Antibody Fv variants against a prophage protein from Enterobacterales

Target sequence: MSHLQLIDATCQVEQAQAVLSLWLERTTKDSDPDLPRLLGSIITLLNGVPEAMSEADSALHDYAMREIKESKS

Starting Fv: VH: EVQLQQSGAELVKPGASVKLSCKASGYTFDDYNMHWVKQRPGQGLEWIGLIIPYKDFAYYNEKFKTRATLTVDKSSSTAYMQLSSLTSEDSAVYYCARVYYDDYPHSLDVWGTGTTVTVSS VL: QIVLTQSPALMAASPGEKVTITCSVSSSISFSYVHWYQQKSETSPKPWIYGTSNLVSGVPIRFSGSGSGTSYSLTISSLEAEDAATYYCQQSRNLPVTFGGGTKLEIK

Predicted structure:
């Protein structure tokens, strides 16, 4: 079974944040008047998500290392 | 020449609000986004938010979102930042800065003169 | 958000020395989105280097910038007294915009 690793998923979210951030600052005068608000809403929804994923990844690593160490003793 | 002239120093009490201005000259105001940056004494730079003048749309750092309001007056080429519920943590120099688009995205190519805000009892 | 970590926070060097200031970025980003500012006491930050390696007009050629991925640097090939300042790196790829904590460069 193939799964997206948590560190790779974190990178993908950060890349999405980058696309949205760059798009927001480059909206044109002719674009939909609501486009900046829509982009900003998505950026806000993603704020803090990579940090939470990184913390979860660190916690899972720490737990796994403790299990390995305990099984060898 | 491109200039961002900011309003004069402010001495305010805790809990009050302040509205700072940033008058742009030497370029077409609507063509460039404006950012606002805070610098506490002896400390680094902290981003407050940006405003897109032609959309009259602002996006904020979450830390400031509930207390900061960015606006523009396109007819006077002036950007404003209002900060409410002031505390001593808000004592700082506040800068406006223009975004450069031509060669590399989003560098802050022109900085305002800065406005010192002092919050004291 | 993307965290920028500058090193060292404070340094001193003699005129004529080579100085290197580093900026570590929490996620790999394109060099196009890394910029540097010089700030002297009581003045606004000044654009110094944009897109990692492009000198702002008027910046002395003794300054250079390099880097990719998560590691960036500003180098002064031969330090001069007028270079005493605080230098900040900045990333512009992701909102919120973030800055490094600054490197204060003093002359011995």

The site is largely helical. The light chain meets target residues Glu14 to Leu22, while the heavy chain covers Leu24 and Glu25, the loop from Thr27 to Lys29, and the helix from Pro36 to Thr44. All structures and binding changes here are computed predictions, not laboratory observations. Numbering is sequential along each chain and follows no antibody scheme. Each mutant is built on and compared with the parent sequence, the best design up to that point.

Mutant 1. The mutations are heavy-chain Asn33 to Tyr, Tyr54 to Ser and Val99 to Tyr, with light-chain Leu95 to Glu. On the target, Asn33 hydrogen-bonds to the Glu25 backbone, Tyr54 lies along Thr27 to Lys29, Val99 grazes Glu25, and Leu95 rests on Ser21. Predicted binding is reduced, and the complex cannot be placed reliably. Losing the ring against the loop or crowding Glu25 could each be responsible.

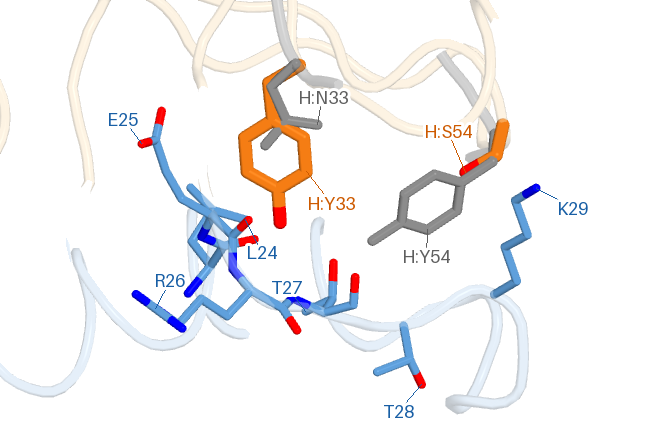
Heavy-chain Tyr54 to Ser and Asn33 to Tyr, overlaid on the parent pose near target Leu24 to Lys29, with old side chains gray, new ones orange and target residues blue. Only one of the repeated predictions is pictured each time, with dashes for its possible hydrogen bonds; the description keeps to bonds found in a majority of the models.

Mutant 2. Heavy-chain Leu50 goes to Asn and Val99 to Trp. Leu50 sits against target Glu25, which Val99 only brushes. The pair is predicted to diminish binding. The Fv adopts a different pose, with Asn50 hydrogen-bonded to target Asp8 and Trp99 against target Ile7. These contacts belong to another binding mode, suggesting that the original site accommodates the pair poorly.

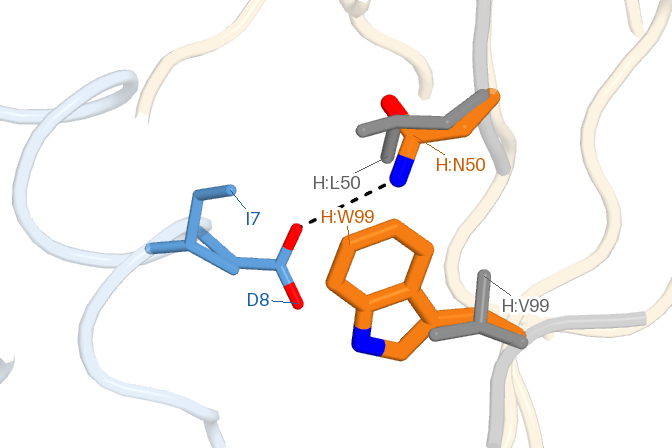
Heavy-chain Val99 to Trp and Leu50 to Asn near target Ile7 and Asp8, with the old binder overlaid on the new pose.

Mutant 3. This combines heavy-chain Phe57 to Tyr, Tyr59 to Phe and Pro105 to Ser with light-chain Arg93 to His. Phe57 covers target Leu24, Pro36 and Arg37, while Tyr59 covers target Leu24, Gly40 and Ile43 and hydrogen-bonds to Thr44. Pro105 has no steady partner, and Arg93 leans on target Ala18. Predicted binding is sharply reduced, with no dependable pose. Removing the Tyr59 hydroxyl or the proline's restraint on CDR-H3 may contribute, but neither is tested alone.

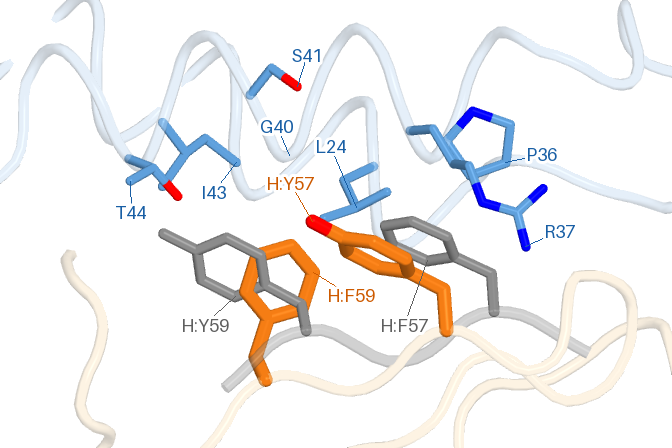
Heavy-chain Tyr59 to Phe and Phe57 to Tyr near target Leu24, Pro36, Arg37, Ile43 and Thr44.

Mutant 4. Heavy-chain Val99 becomes Thr and His106 becomes Leu. Val99 is at the edge of target Glu25, while His106 hydrogen-bonds to Glu25 and touches both it and Leu22. Together the mutations are predicted to diminish binding. The pose is too uncertain for contacts to explain why.

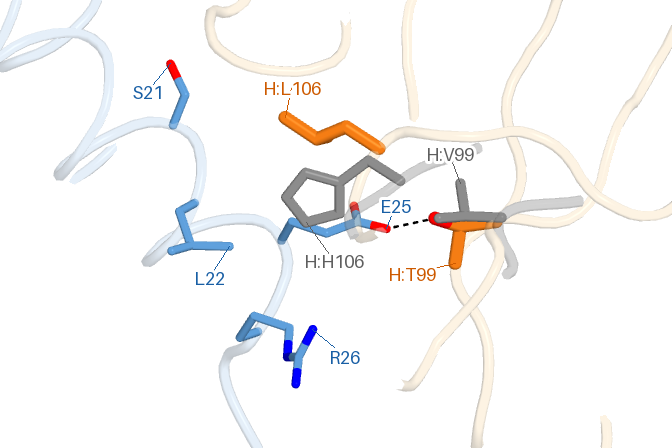
Heavy-chain His106 to Leu and Val99 to Thr near target Leu22 and Glu25.

Mutant 5. Heavy-chain His106 to Leu is made alone, replacing the same contacts with target Leu22 and Glu25. Predicted binding is improved, and this becomes the parent sequence. Leu106 lies against Glu25, which gains a hydrogen bond from heavy-chain Asn33, while heavy-chain Lys55 loses one to target Ser31. Leucine may suit the aliphatic stem of the glutamate, leaving its carboxylate to other partners. The comparison also implicates Val99 to Thr in the result for mutant 4.

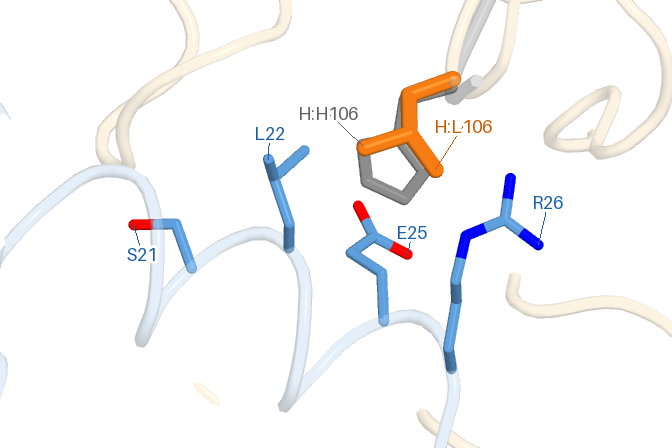
Heavy-chain His106 to Leu near target Ser21, Leu22, Glu25 and Arg26.

Mutant 6. Heavy-chain Asp31 and Tyr59 each go to Ser, light-chain Tyr33 to Phe, and light-chain Asn94 to Thr. On the target, Asp31 just reaches Lys29, and Tyr59 covers Leu24, Gly40 and Ile43 while bonding to Thr44 and Asn47. Tyr33 touches Leu22, and Asn94 meets Ala18 and the Glu14 backbone. Predicted binding is greatly reduced, and no trustworthy pose emerges. Serine cannot fill the space of Tyr59, a plausible cause among several.

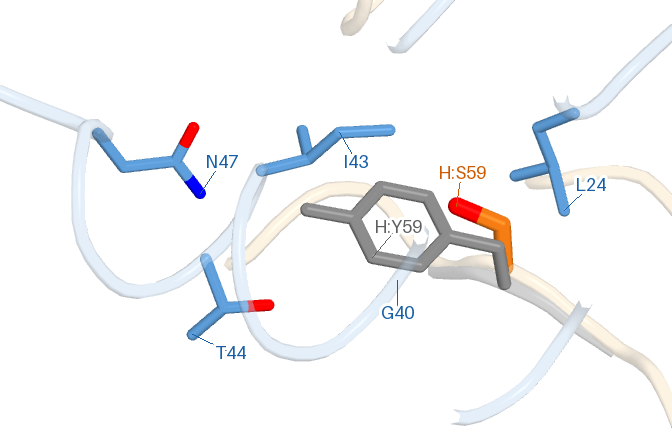
Heavy-chain Tyr59 to Ser, overlaid on the parent pose near target Leu24, Gly40, Ile43, Thr44 and Asn47.

Mutant 7. Heavy-chain Phe57 to Tyr joins light-chain Arg93 to Tyr, Asn94 to Arg and Val97 to Lys. Phe57 covers target Leu24, Pro36 and Arg37. Arg93 and Asn94 touch target Ala18, Asn94 also bonds to the target's Glu14 backbone, and Val97 has no steady partner. The set is predicted to boost binding and becomes the parent sequence. Both tyrosines keep their predecessors' contacts. Arg94 forms a salt bridge with target Glu14 and a hydrogen bond to Gln17, and Lys97 forms a salt bridge with target Glu25. Hydrogen bonds lapse between heavy-chain Asn33 and target Glu25, heavy-chain Tyr59 and target Thr44, and light-chain Ser27 and target Glu14. Charge pairing probably outweighs those losses, though no mutation is isolated.

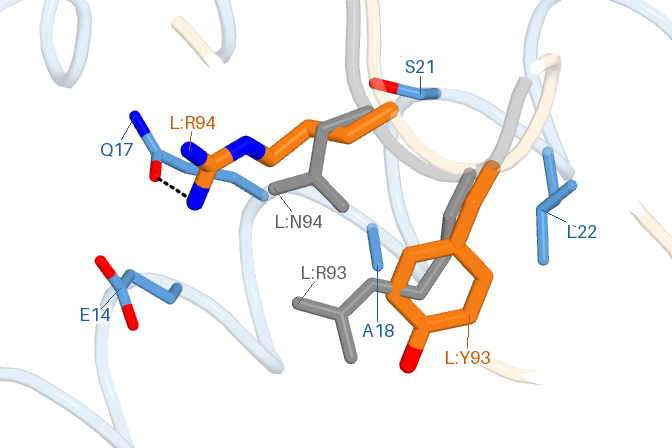
Light-chain Asn94 to Arg and Arg93 to Tyr near target Glu14, Gln17 and Ala18.

Mutant 8. Heavy-chain Ile52, which now rests on target Pro36, changes to His. Predicted binding is essentially unchanged, so the parent sequence stands. His52 touches target Leu24 and Pro36 and hydrogen-bonds to Thr27 and the Leu24 backbone. Heavy-chain Tyr54 loses its hold on Thr27, so the histidine appears to trade one set of contacts for another.

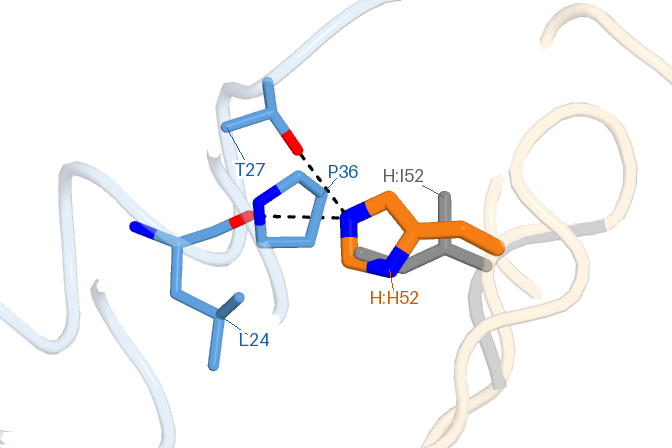
Heavy-chain Ile52 to His near target Leu24, Thr27 and Pro36.

Mutant 9. Heavy-chain Asp31 to Leu replaces a residue that forms a salt bridge with target Lys29. This single mutation is predicted to diminish binding severely, and the pose becomes uncertain. Leucine offers the lysine neither a countercharge nor a side-chain hydrogen bond, which suggests that the acid helps anchor this loop.

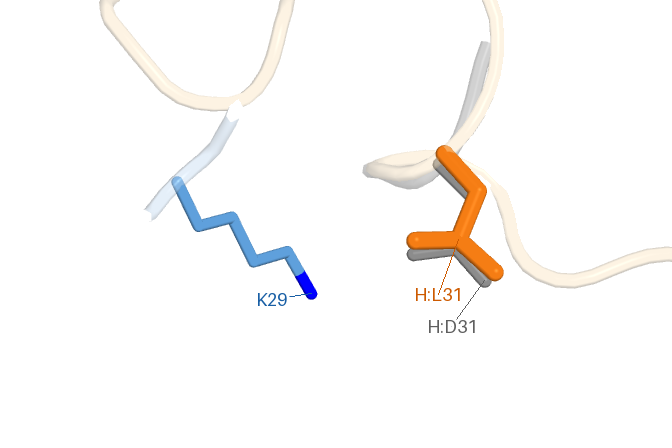
Heavy-chain Asp31 to Leu, overlaid on the parent pose beside target Lys29.

Mutant 10. Heavy-chain Val99, in marginal contact with target Glu25, becomes Ile. Predicted binding stays about level, and the mutation is not kept. Ile99 makes the same faint contact, so the extra carbon seems to fit without reaching anything useful.

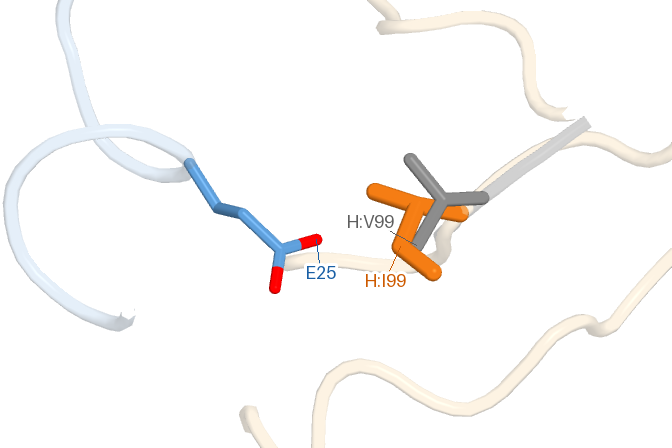
Heavy-chain Val99 to Ile beside target Glu25.

Mutant 11. Heavy-chain Tyr57 to Gly removes the ring lying across target Leu24, Pro36 and Arg37. Predicted binding is reduced. Gly57 makes no lasting contact, heavy-chain Tyr54 stops resting on target Thr27, and heavy-chain Lys55 lets go of target Ser31 and Pro36. The ring probably both covers this patch and steadies the rest of CDR-H2.

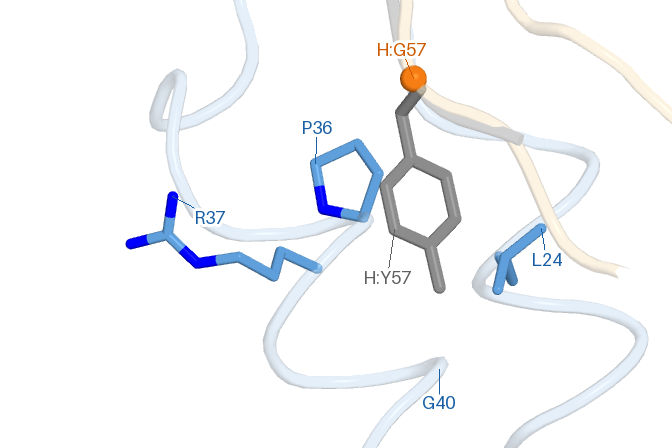
Heavy-chain Tyr57 to Gly near target Leu24, Pro36, Arg37 and Gly40.

Mutant 12. Heavy-chain Tyr57 goes to Ser and light-chain Arg94 to Pro. Tyr57 covers target Leu24, Pro36 and Arg37, and Arg94 engages target Glu14, Gln17 and Ala18. Predicted binding is strongly reduced, leaving no reliable pose. The drop exceeds that of mutant 11, possibly because proline also removes a salt bridge and constrains CDR-L3.

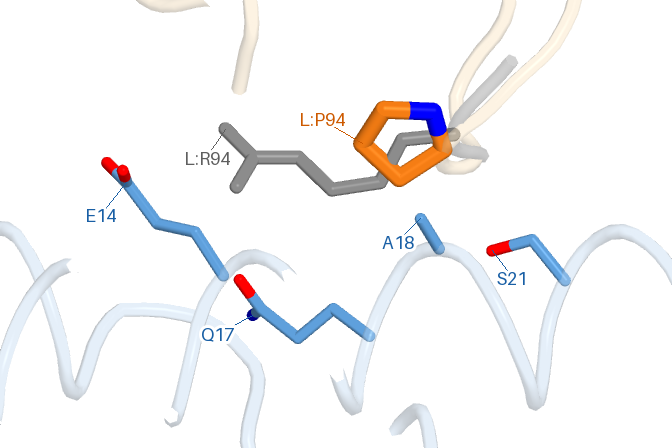
Light-chain Arg94 to Pro, overlaid on the parent pose near target Glu14, Gln17, Ala18 and Ser21.

Mutant 13. Heavy-chain Tyr104, which lies against target Arg26, becomes Trp. The mutation leaves predicted binding practically unchanged and is not carried forward. Trp104 keeps the Arg26 contact, while heavy-chain Tyr54 eases off target Thr27. The larger ring apparently finds no further surface to use.

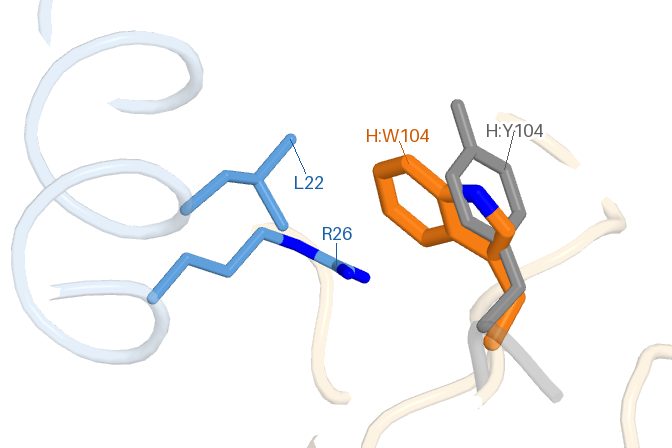
Heavy-chain Tyr104 to Trp near target Leu22 and Arg26.

Mutant 14. Heavy-chain Lys55 changes to Thr and Tyr101 to Gln. Lys55 bonds to the backbone of target Ser31 and touches Pro36, while Tyr101 skims target Glu25 and Arg26. Predicted binding is improved, giving a new parent sequence. Thr55 only brushes target Pro33 and Pro36, and Gln101 lightly meets target Glu25 to Thr28. Light-chain Tyr33 gains a hydrogen bond to target Arg26, and heavy-chain Tyr54 no longer rests on Thr27. These contacts do not clearly explain the gain. Removing a positive charge near target Lys29 and Arg37 may help, but the two mutations are not separated.

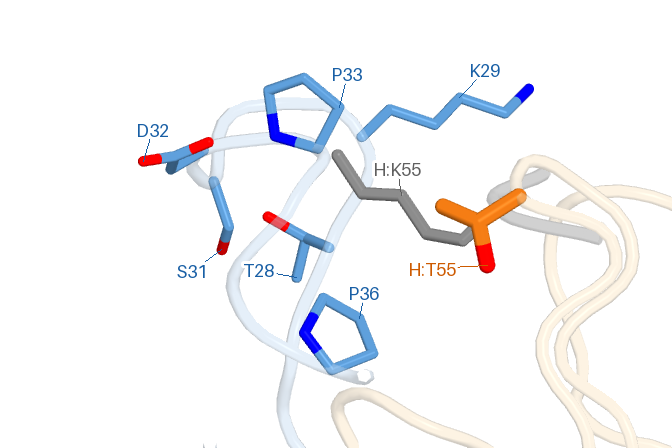
Heavy-chain Lys55 to Thr near target Lys29, Ser31, Pro33 and Pro36.

Mutant 15. Heavy-chain Ile52 becomes Lys and Val99 becomes Thr. Ile52 touches target Pro36, and Val99 grazes target Glu25. The pair is predicted to diminish binding markedly, and the Fv cannot be placed with confidence. Since histidine is tolerated at position 52, any cost there may come from burying a full charge near target Leu24 and Pro36. Thr99 is also suspect, given mutant 4.

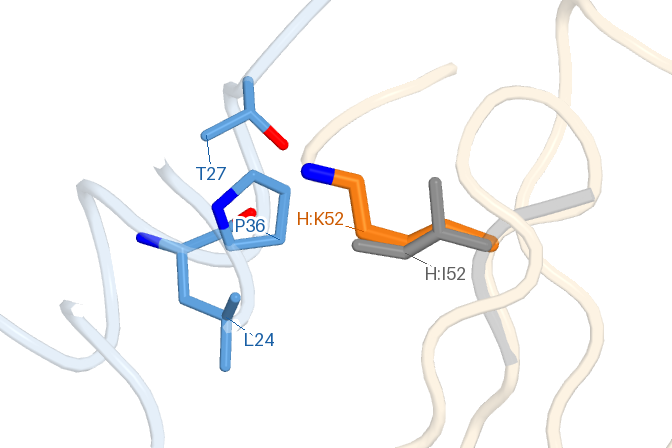
Heavy-chain Ile52 to Lys, overlaid on the parent pose near target Leu24, Thr27 and Pro36.

Mutant 16. Heavy-chain Val99 to Thr is paired with heavy-chain Tyr104 to Glu. Val99 brushes target Glu25, and Tyr104 lies against target Arg26. Predicted binding is roughly unchanged, and the parent sequence stays. Thr99 still brushes Glu25, while Glu104 bonds to Arg26 through its own backbone and forms no salt bridge. Heavy-chain Tyr54 settles back on target Thr27, and heavy-chain Asp30 stops resting on target Lys29. The effect of Thr99 thus seems to depend on context, making Lys52 the likelier cause in mutant 15.

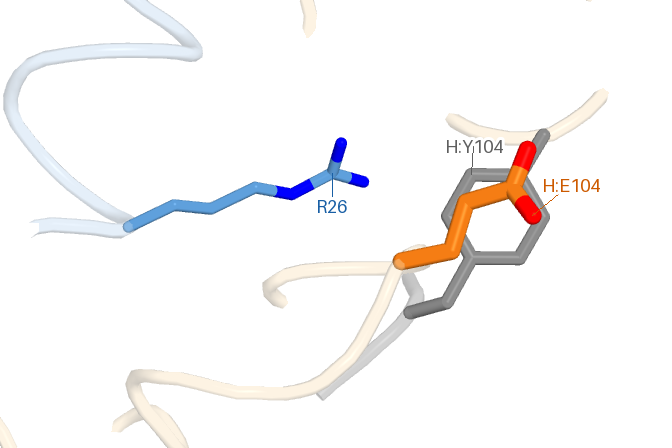
Heavy-chain Tyr104 to Glu beside target Arg26.

Mutant 17. Light-chain Leu95, which touches target Ser21 and bonds to it through the backbone, becomes Trp. Predicted binding is reduced. Trp95 reaches target Ser21, Leu24, Glu25 and Ile43 and hydrogen-bonds to Glu25, but the backbone bond is gone. Heavy-chain Ile52 and Tyr57 shift off target Pro36 toward Leu24 and Gly40, respectively, as heavy-chain Thr55 moves onto it. Heavy-chain Asp30 also stops resting on target Lys29. The bulky ring appears to gain its contacts by displacing a better overall fit.

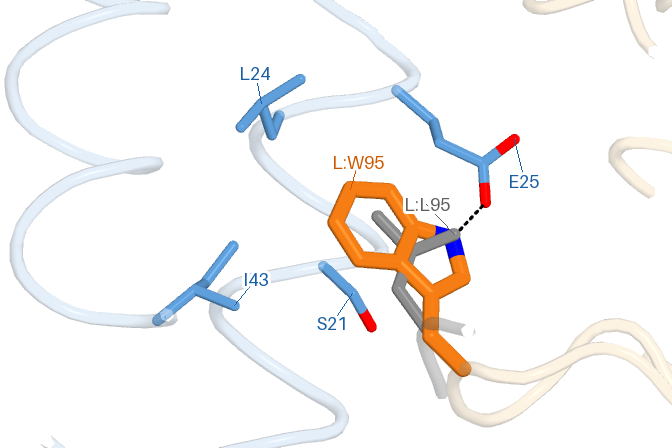
Light-chain Leu95 to Trp near target Ser21, Leu24, Glu25 and Ile43.

The best design is mutant 14, whose predicted binding is greatly improved over the starting Fv, with moderate confidence in the modelled interface. It carries heavy-chain Lys55 to Thr, Phe57 to Tyr, Tyr101 to Gln and His106 to Leu, and light-chain Arg93 to Tyr, Asn94 to Arg and Val97 to Lys.

Final Fv: VH: EVQLQQSGAELVKPGASVKLSCKASGYTFDDYNMHWVKQRPGQGLEWIGLIIPYTDYAYYNEKFKTRATLTVDKSSSTAYMQLSSLTSEDSAVYYCARVYQDDYPLSLDVWGTGTTVTVSS VL: QIVLTQSPALMAASPGEKVTITCSVSSSISFSYVHWYQQKSETSPKPWIYGTSNLVSGVPIRFSGSGSGTSYSLTISSLEAEDAATYYCQQSYRLPKTFGGGTKLEIK

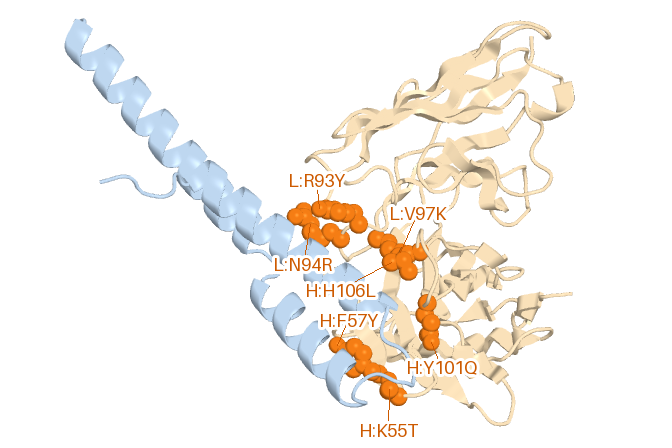
The final complex, with the target pale blue, the binder pale orange and side chains that differ from the start as orange spheres.

The predictions favor matched charges around an aromatic core. Target Lys29 wants an acid at heavy-chain 31, supported by Asp30. Target Glu14 and Glu25 pair with light-chain Arg94 and Lys97, though the evidence for these comes from a combined mutant. Heavy-chain Leu50 and Leu106 give Glu25 nonpolar neighbors.

The target patch of Leu24, Pro36, Arg37, Gly40 and Ile43 is best covered by rings at heavy-chain 57 and 59, with the more direct evidence at 57. Heavy-chain Tyr54 holds the target's Thr27 to Lys29 loop, and light-chain Tyr33 meets target Leu22 and Arg26. Heavy-chain 104 tolerates varied side chains, and heavy-chain 99 accepts Val or Ile.

The predictions argue against leucine at heavy-chain 31, tiny residues at heavy-chain 57 and tryptophan at light-chain 95, where leucine fits better. Less directly, they also disfavor lysine at heavy-chain 52, aromatics at heavy-chain 99 and proline at light-chain 94.